# Side-chain choices in a nanobody against a YCII-related protein

The target is a YCII-related domain-containing protein from Acidobacteriaceae: MNRYMMLFRGTRALTESELEQRAIAIQNWVAMVRQKGINLDPRILDQMVGTYSEKDGAVASEAASKDPALAAVVSFEAADDKTAEAIAEAHPSLHYGVILELRRWQSPAV

The starting nanobody, numbered sequentially like the target, is: EVQLVESGGGLVQAGGSLRLSCVASGITDGLEFMAWYRQPPGNERDWVATIIGDSTFYADSVKGRFTVSRDNAKNTLYLQMNSLEPEDTATYYCWDYWNKIWGQGTLVTVSS

This is the structural model for those sequences.
């Protein structure tokens, strides 16, 4: 079993109708993926607290951006990349201006 | 080996109906993650509808007019298209997300 993470980045605002339809479609997608025995661990990312980087040799912080790209992450386990790709490619958000990135991940050693 | 073959396309008057079929062969897991796409003449392929298990969802442009269904006994995915408009003119493809296979397409022409 490999560990995967889907990262969801919105690229446009949705109408109220689009939001309602996407929510229904996501509920259906979740139900079917779980019926195939795959456990989904979703995290909805809320307000950004801050951004931190090095500037001029020192750590600097900035106020939260008003347009954060990353909106949600979903982790899950699957047997192989082919299975994980099928799950990601069928995600309804792809039809609502979302860029979906699929990555393997692992915990750091000890 | 999975193969998908679409059929049922043709010429139809605006306001008419057509039912497209996508027959699958070599299926081991049924038609559980499937979609319909279409490519209008001279344009890119557009998403039409997706069926995941018993759940379906649709592009806004076809919602209420198109219905996807599946008959696992016949290994066939259907697209019922009602109230057809000239803008529905396209080559229609079925897509299997699980096996990553396209069908070869069936042409639908809607005349005004």
């Amino acid at each position: 079993m490999n560990r995967y993470m889907m990262l969801f980045r919105g690229t446009r605002a949705l109408t109220e109708s689009e939001l309602e339809q996407r929510a229904i479609a996501i509920q259906n997608w979740v139900a079917m993926v779980r019926q195939k025995g795959i456990n989904l661990d979703p995290r909805i990312l809320d307000q950004m607290v801050g951004t931190y980087s090095e500037k001029d040799g020192a750590v600097a912080s900035e106020a939260a951006s008003k347009d954060p790209a990353l909106a949600a992450v979903v982790s899950f386990e699957a047997a192989d990349d082919k299975t994980a790709e099928a799950i990601a490619e069928a995600h309804p958000s792809l039809h609502y201006g979302v860029i979906l990135e699929l990555r393997r991940w692992q915990s750091p050693a000890v | 080996e999975v193969q998908l073959v679409e059929s049922g396309g043709g010429l139809v008057q605006a306001g008419g109906s057509l039912r497209l079929s996508c027959v699958a062969s070599g299926i081991t897991d049924g038609l559980e993650f499937m979609a319909w796409y279409r490519q209008p003449p001279g344009n890119e392929r557009d998403w039409v509808a997706t069926i995941i298990g018993d759940s379906t969802f649709y592009a806004d442009s076809v919602k209420g007019r198109f219905t996807v269904s599946r008959d696992n006994a016949k290994n066939t995915l259907y697209l019922q298209m009602n109230s057809l408009e000239p803008e529905d003119t396209a080559t229609y493809y079925c897509w299997d997300y699980w096996n990553k296979i396209w069908g070869q397409g069936t042409l639908v022409t809607v005349s005004s």

Every complex here is a computer model, and every binding outcome is a prediction rather than a measurement.

## The CDR2 and CDR3 loops

The first candidate combines Gly53→Trp, Ser55→Asp and Phe57→Glu in CDR2 with Tyr97→Asn in CDR3. On the target, Gly53 grazes Met32, Ser55 rests against Asn28, Phe57 covers Ala25 and Pro92, and Tyr97 lies on Glu89 and Ala90. With these swaps in place, the binder is predicted to underperform the starting design, our baseline, by a wide margin. No reliable pose emerges. Replacing two aromatic rings with polar groups may cost hydrophobic contact, but no single swap can be blamed.

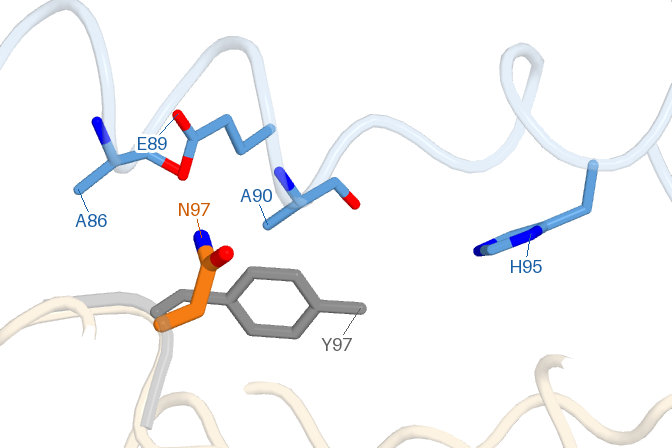
Tyr97→Asn, laid onto the earlier pose near target Ala86, Glu89, Ala90 and His95, with the old side chain gray, the new one orange and target residues blue. Dashes in these pictures mark polar contacts in a single prediction; the text counts only contacts that most of the models share.

Next come Thr50→Leu and Asp54→Thr in CDR2, with Asn99→Leu and Lys100→Ile in CDR3. Thr50 brushes target His95, Asp54 has no steady partner, Asn99 just reaches target Lys82, and Lys100 forms salt bridges with target Glu85 and Glu89. Introducing these swaps sharply decreases predicted affinity. The model finds no convincing placement. Isoleucine cannot pair with glutamate as lysine does, which is one possible cause among several.

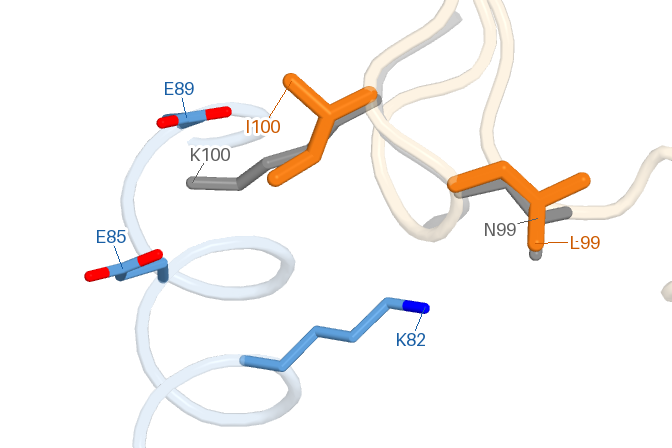
Lys100→Ile and Asn99→Leu, laid onto the earlier pose near target Lys82, Glu85 and Glu89.

## CDR3 against the helix at target Ala90

Tyr97→Gln changes only the ring lying on target Glu89 and Ala90. As a result, computed affinity falls steeply. The pose is too uncertain to read, but a polar amide is plausibly a poor cover for alanine's methyl group.

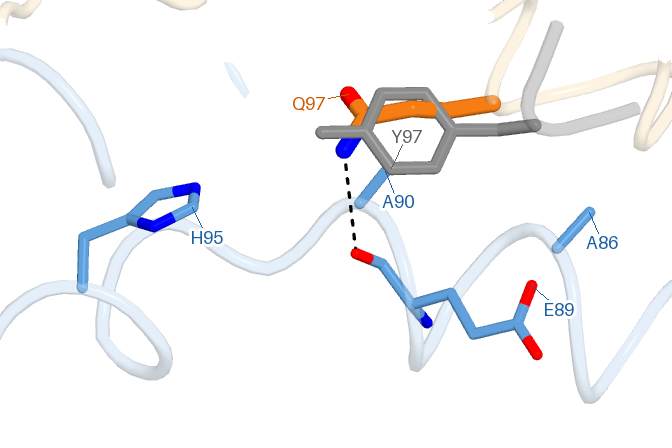
Tyr97→Gln beside target Ala86, Glu89, Ala90 and His95.

Tyr97→Trp puts a larger ring system over the same two target residues. Against the target, this variant is predicted to perform far worse than the baseline. It too lacks a dependable pose, perhaps because the indole is too bulky for the space.

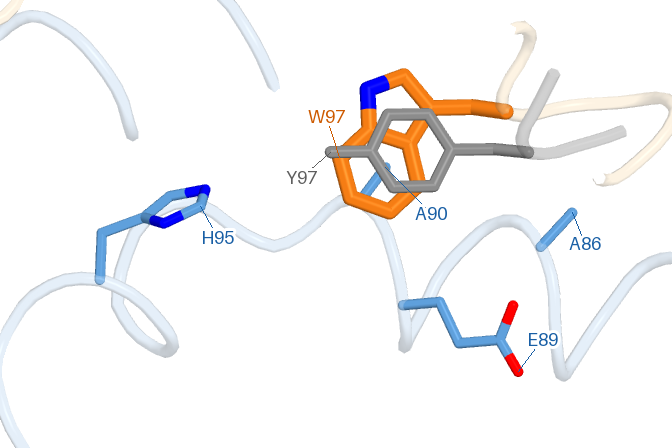
Tyr97→Trp beside target Ala86, Glu89, Ala90 and His95.

Tyr97→Leu offers target Glu89 and Ala90 a smaller, aliphatic side chain. It makes modeled binding much stronger and becomes the baseline. Leucine keeps both contacts while the surrounding interface shifts. Binder Ile52 gains a backbone hydrogen bond to target Asn28 and contact with Ala90, and binder Lys100 reaches target Ala86. Binder Asp60 no longer sits near the like charge of target Glu18, although Lys63 loses its hydrogen bond to target Gln21 and Ser55 its packing on target Asn28. Leucine may let this particular binder seat itself more favorably.

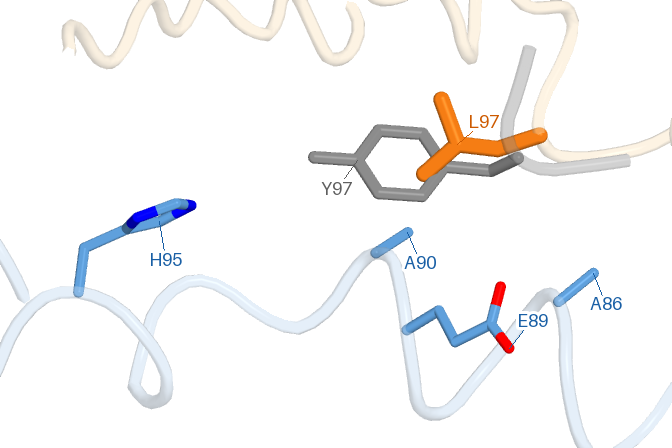
Tyr97→Leu beside target Ala86, Glu89, Ala90 and His95.

## The loops around target Asn28 and Met32

Gly53→Leu adds a side chain where CDR2 only skims target Asn28 and Met32. Its predicted effect is to weaken binding greatly. No trustworthy pose remains. The loop may lack room for leucine so close to the target helix.

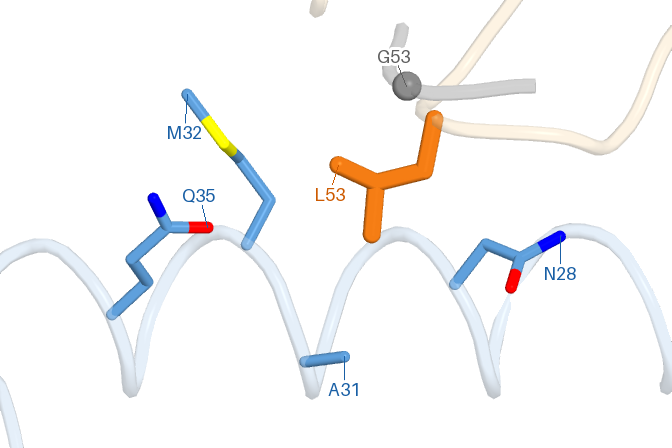
Gly53→Leu near target Asn28, Ala31, Met32 and Gln35.

The next candidate joins Glu32→Asp in CDR1 with Ser55→Phe, Phe57→Ile and Lys100→Arg. On the target, Glu32 leans on Met32, Ser55 now hydrogen-bonds to Asn28, and Phe57 covers Ala25, Pro92 and His95. Lys100 touches target Lys82 and Ala86 and pairs with Glu89. With all four in place, the binder outperforms the baseline in the prediction and replaces it.

Asp32 stays on target Met32, while Phe55 spreads across target Gln21, Ile24, Ala25 and Asn28. Ile57 touches target His95, which also gains a hydrogen bond from framework Trp47. Arg100 keeps target Ala86 and bridges both Glu85 and Glu89. Binder Ile52 trades the contacts it had just gained for packing on target Asn28 and Pro92. The broad aromatic contact and the paired charges could each help, but their shares cannot be separated.

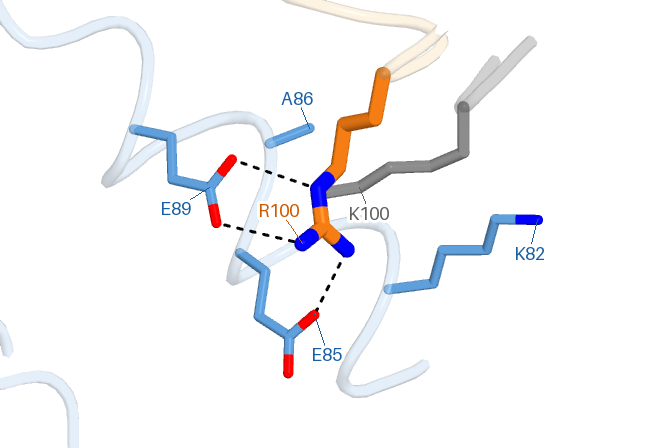
Lys100→Arg among target Lys82, Glu85, Ala86 and Glu89.

Phe33→Gly removes a CDR1 ring that lies against target Met32, Lys36 and Ala90. Introducing it increases expected affinity, so it is carried forward. Glycine only grazes target Met32, and binder Phe55 loses touch with target Asn28. The contacts do not explain the gain. The ring may have been crowding the interface, a reminder that touching the target need not mean helping.

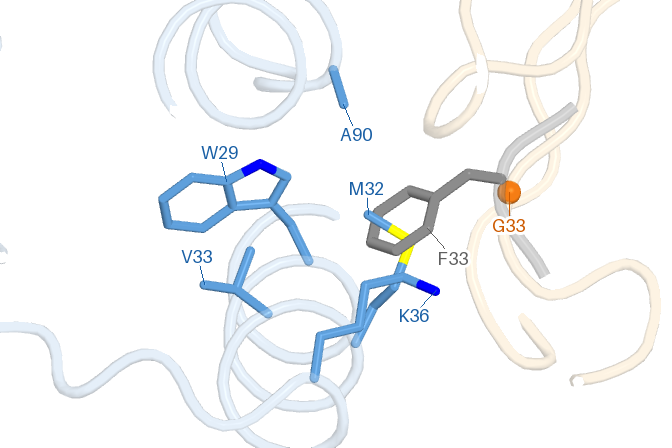
Phe33→Gly near target Trp29, Met32, Val33, Lys36 and Ala90.

Ile52→Leu reshapes a CDR2 side chain nestled among target Asn28, Trp29, Met32 and Pro92. Predicted affinity holds about level, and the baseline stays. Leucine retains target Met32 and Pro92, while binder Trp98 loses target Ile87. Either isomer seems to supply enough hydrophobic surface.

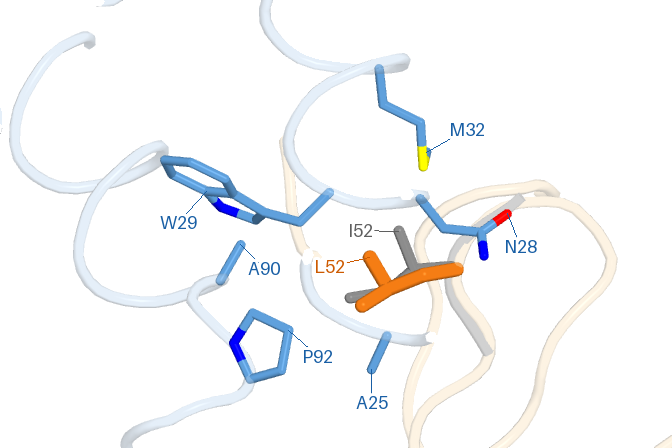
Ile52→Leu among target Asn28, Trp29, Met32 and Pro92.

## The CDR3 hydrophobic pair

Leu97→Ile moves the branch point of the residue resting on target Ala90. In the model, this variant performs worse than the baseline. Isoleucine still reaches Ala90, but binder Ile57, which by now rests on target Ala25, loses that contact. Branching next to the backbone may alter how the binder sits.

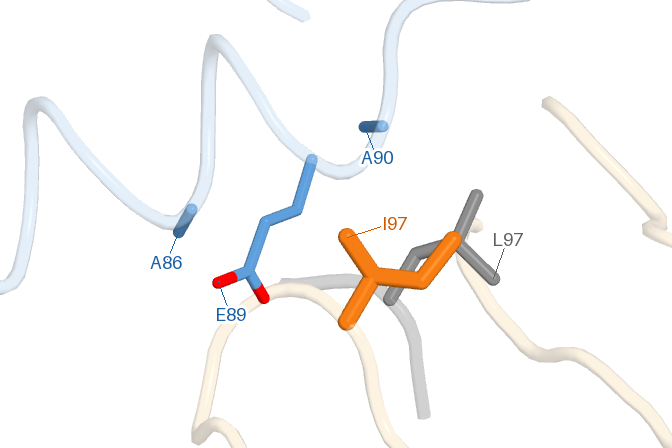
Leu97→Ile beside target Ala86, Glu89 and Ala90.

Leu97→Asn presents target Ala90 with a similar shape but a polar tip. It makes predicted binding weaker. Asparagine hydrogen-bonds to the backbone of target Ala86 and touches Glu89 and Ala90, while binder Ile57 loses target Ala25 and Arg100 loses target Ala86. The new bond probably does not repay the cost of taking an amide out of water.

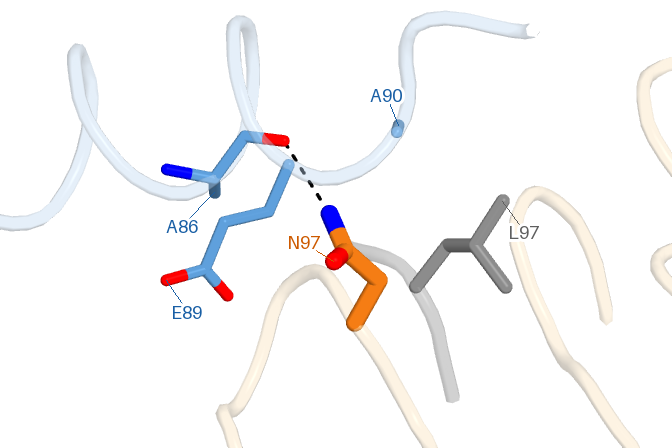
Leu97→Asn beside target Ala86, Glu89 and Ala90.

Trp98→Phe shrinks the neighboring ring, which lies on target Lys36 and Ile87. The computed effect is to leave binding much as it is, and tryptophan is retained. Phenylalanine keeps target Lys36 and exchanges Ile87 for Met32, Val33 and Ala90. This largely nonpolar patch appears to accept either ring.

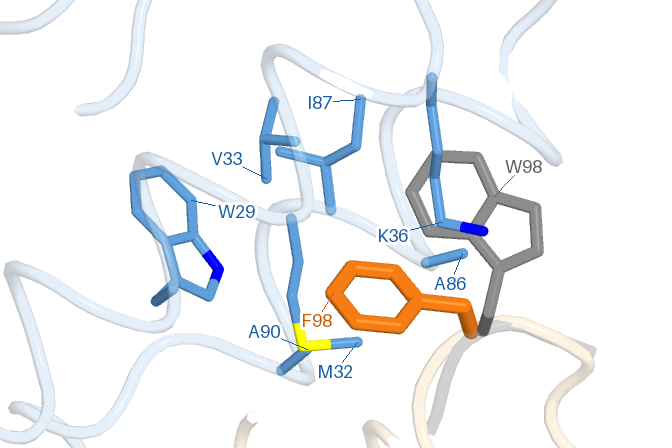
Trp98→Phe among target Met32, Val33, Lys36, Ile87 and Ala90.

## Loop contacts along both target helices

Gly53→Thr places a small polar group where the binder lightly touches target Asn28. With it, the binder roughly matches the baseline in the prediction, and glycine stays. Threonine rests against Asn28 and hydrogen-bonds to it, perhaps merely replacing a bond to water. It seems to fit where leucine did not, although the surrounding sequence has also changed.

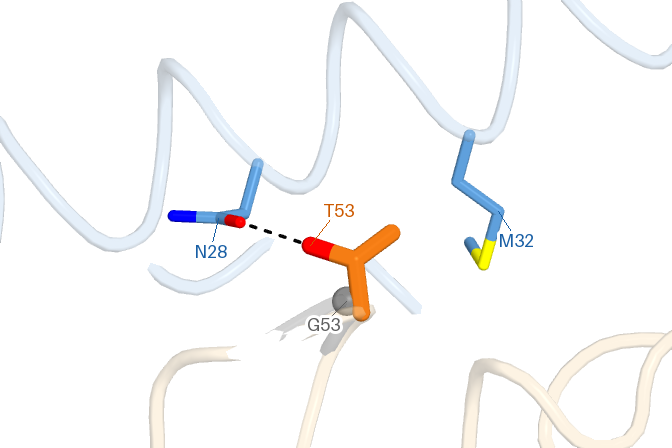
Gly53→Thr near target Asn28 and Met32.

Leu97→Tyr restores the original ring in place of leucine's contact with target Ala90. Introducing it leaves modeled affinity essentially unchanged, and leucine is kept. Tyrosine covers target Glu89 and Ala90, binder Phe55 regains target Asn28, and Ile57 loses target Ala25. Leucine's large early advantage therefore depends on context; the intervening swaps may have made tyrosine easier to accommodate. Since this variant also loses Ala25, that loss alone is unlikely to explain the isoleucine and asparagine results.

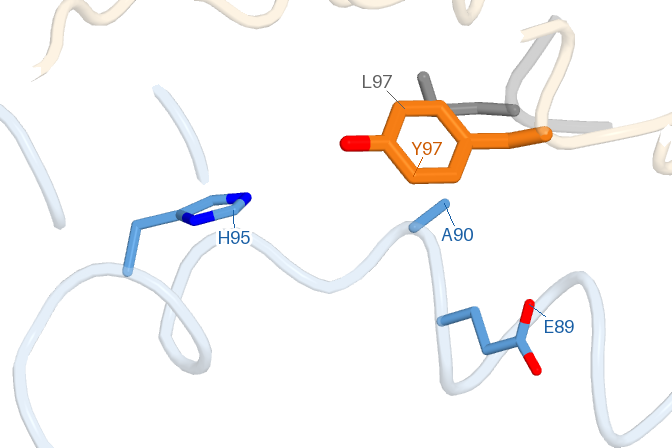
Leu97→Tyr beside target Glu89, Ala90 and His95.

Phe55→Leu replaces the ring lying across target Gln21, Ile24 and Ala25. As a result, expected affinity decreases, and phenylalanine stays. Leucine touches target Ile24, Ala25 and Asn28, leaving Gln21 to pack against binder Ile57 and hydrogen-bond with Lys63. A broad, flat ring probably covers this helix face better.

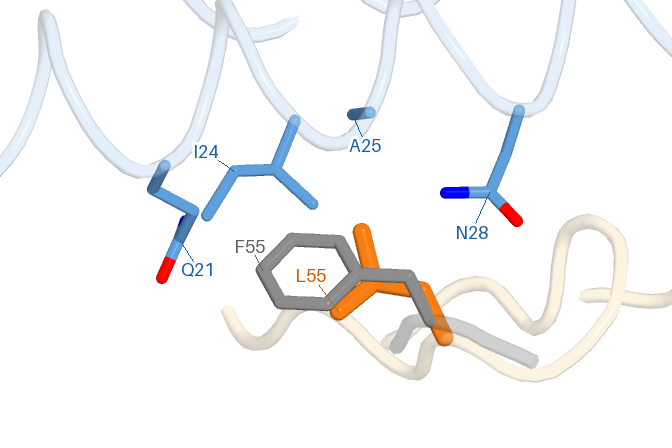
Phe55→Leu against target Gln21, Ile24, Ala25 and Asn28.

Thr56→Ala trims a CDR2 residue that scarcely reaches target Gln21. The variant is predicted to perform on par with the baseline and is not adopted. Alanine has no lasting target contact, and binder Ile52 loses target Pro92. Position 56 appears peripheral.

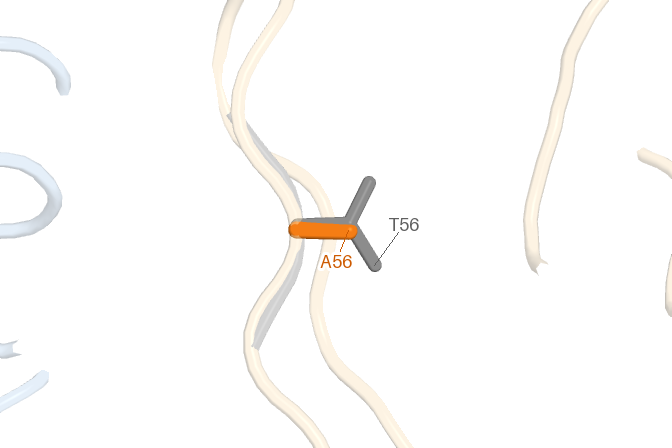
Thr56→Ala, with no target residue close enough to be drawn.

Gly33→His puts a ring where CDR1 only skims target Met32. It makes computed binding weaker, so glycine remains. Histidine does pack against Met32, yet like phenylalanine it fares worse than having no side chain. Both results suggest that bulk is unwelcome here.

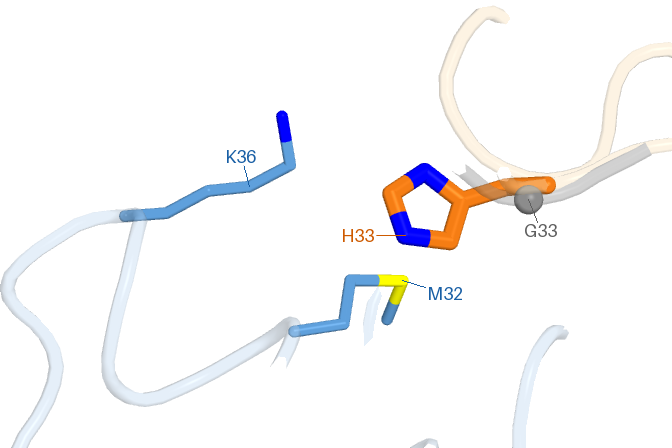
Gly33→His near target Met32 and Lys36.

## The whole interface

The best design carries Glu32→Asp, Phe33→Gly, Ser55→Phe, Phe57→Ile, Tyr97→Leu and Lys100→Arg. It has a confidently modeled interface and is predicted to bind far better than the start.

Its sequence is: EVQLVESGGGLVQAGGSLRLSCVASGITDGLDGMAWYRQPPGNERDWVATIIGDFTIYADSVKGRFTVSRDNAKNTLYLQMNSLEPEDTATYYCWDLWNRIWGQGTLVTVSS

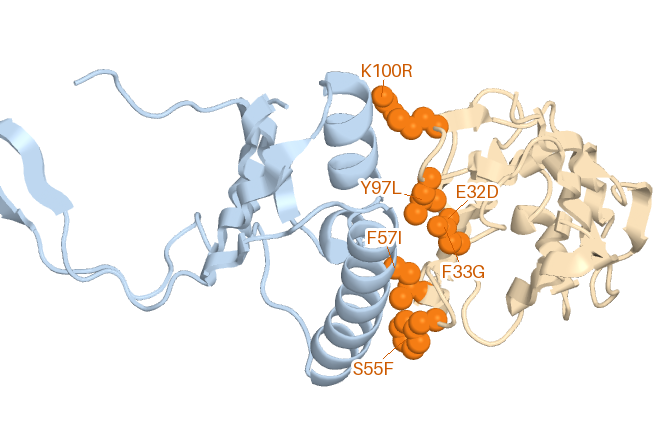
The final complex, with the target pale blue, the binder pale orange and side chains that differ from the start as orange spheres.

Along the target helix running from Gln21 to Lys36, the predictions favor hydrophobic cover. Binder position 55 prefers phenylalanine to leucine over target Gln21, Ile24 and Ala25, with binder Ile57 alongside. Position 52 accepts isoleucine or leucine against target Met32 and Pro92, and position 98 accepts tryptophan or phenylalanine beside target Lys36. Binder Asp32 on target Met32, Asp54's backbone bond to target Asn28 and Trp47 on target His95 add support, though none is tested alone.

On the other helix, the predictions favor leucine at binder position 97 over target Ala90, with tyrosine comparable only in the later background. A positive charge at binder position 100 complements target Glu85 and Glu89, although arginine's advantage over lysine is never isolated.

The models argue against rings at binder position 33, leucine at 53, and amides, isoleucine or tryptophan at 97. They favor room near target Met32, with glycine at binder position 33 and glycine or threonine at 53, and they show that an extra contact or hydrogen bond does not by itself improve a design.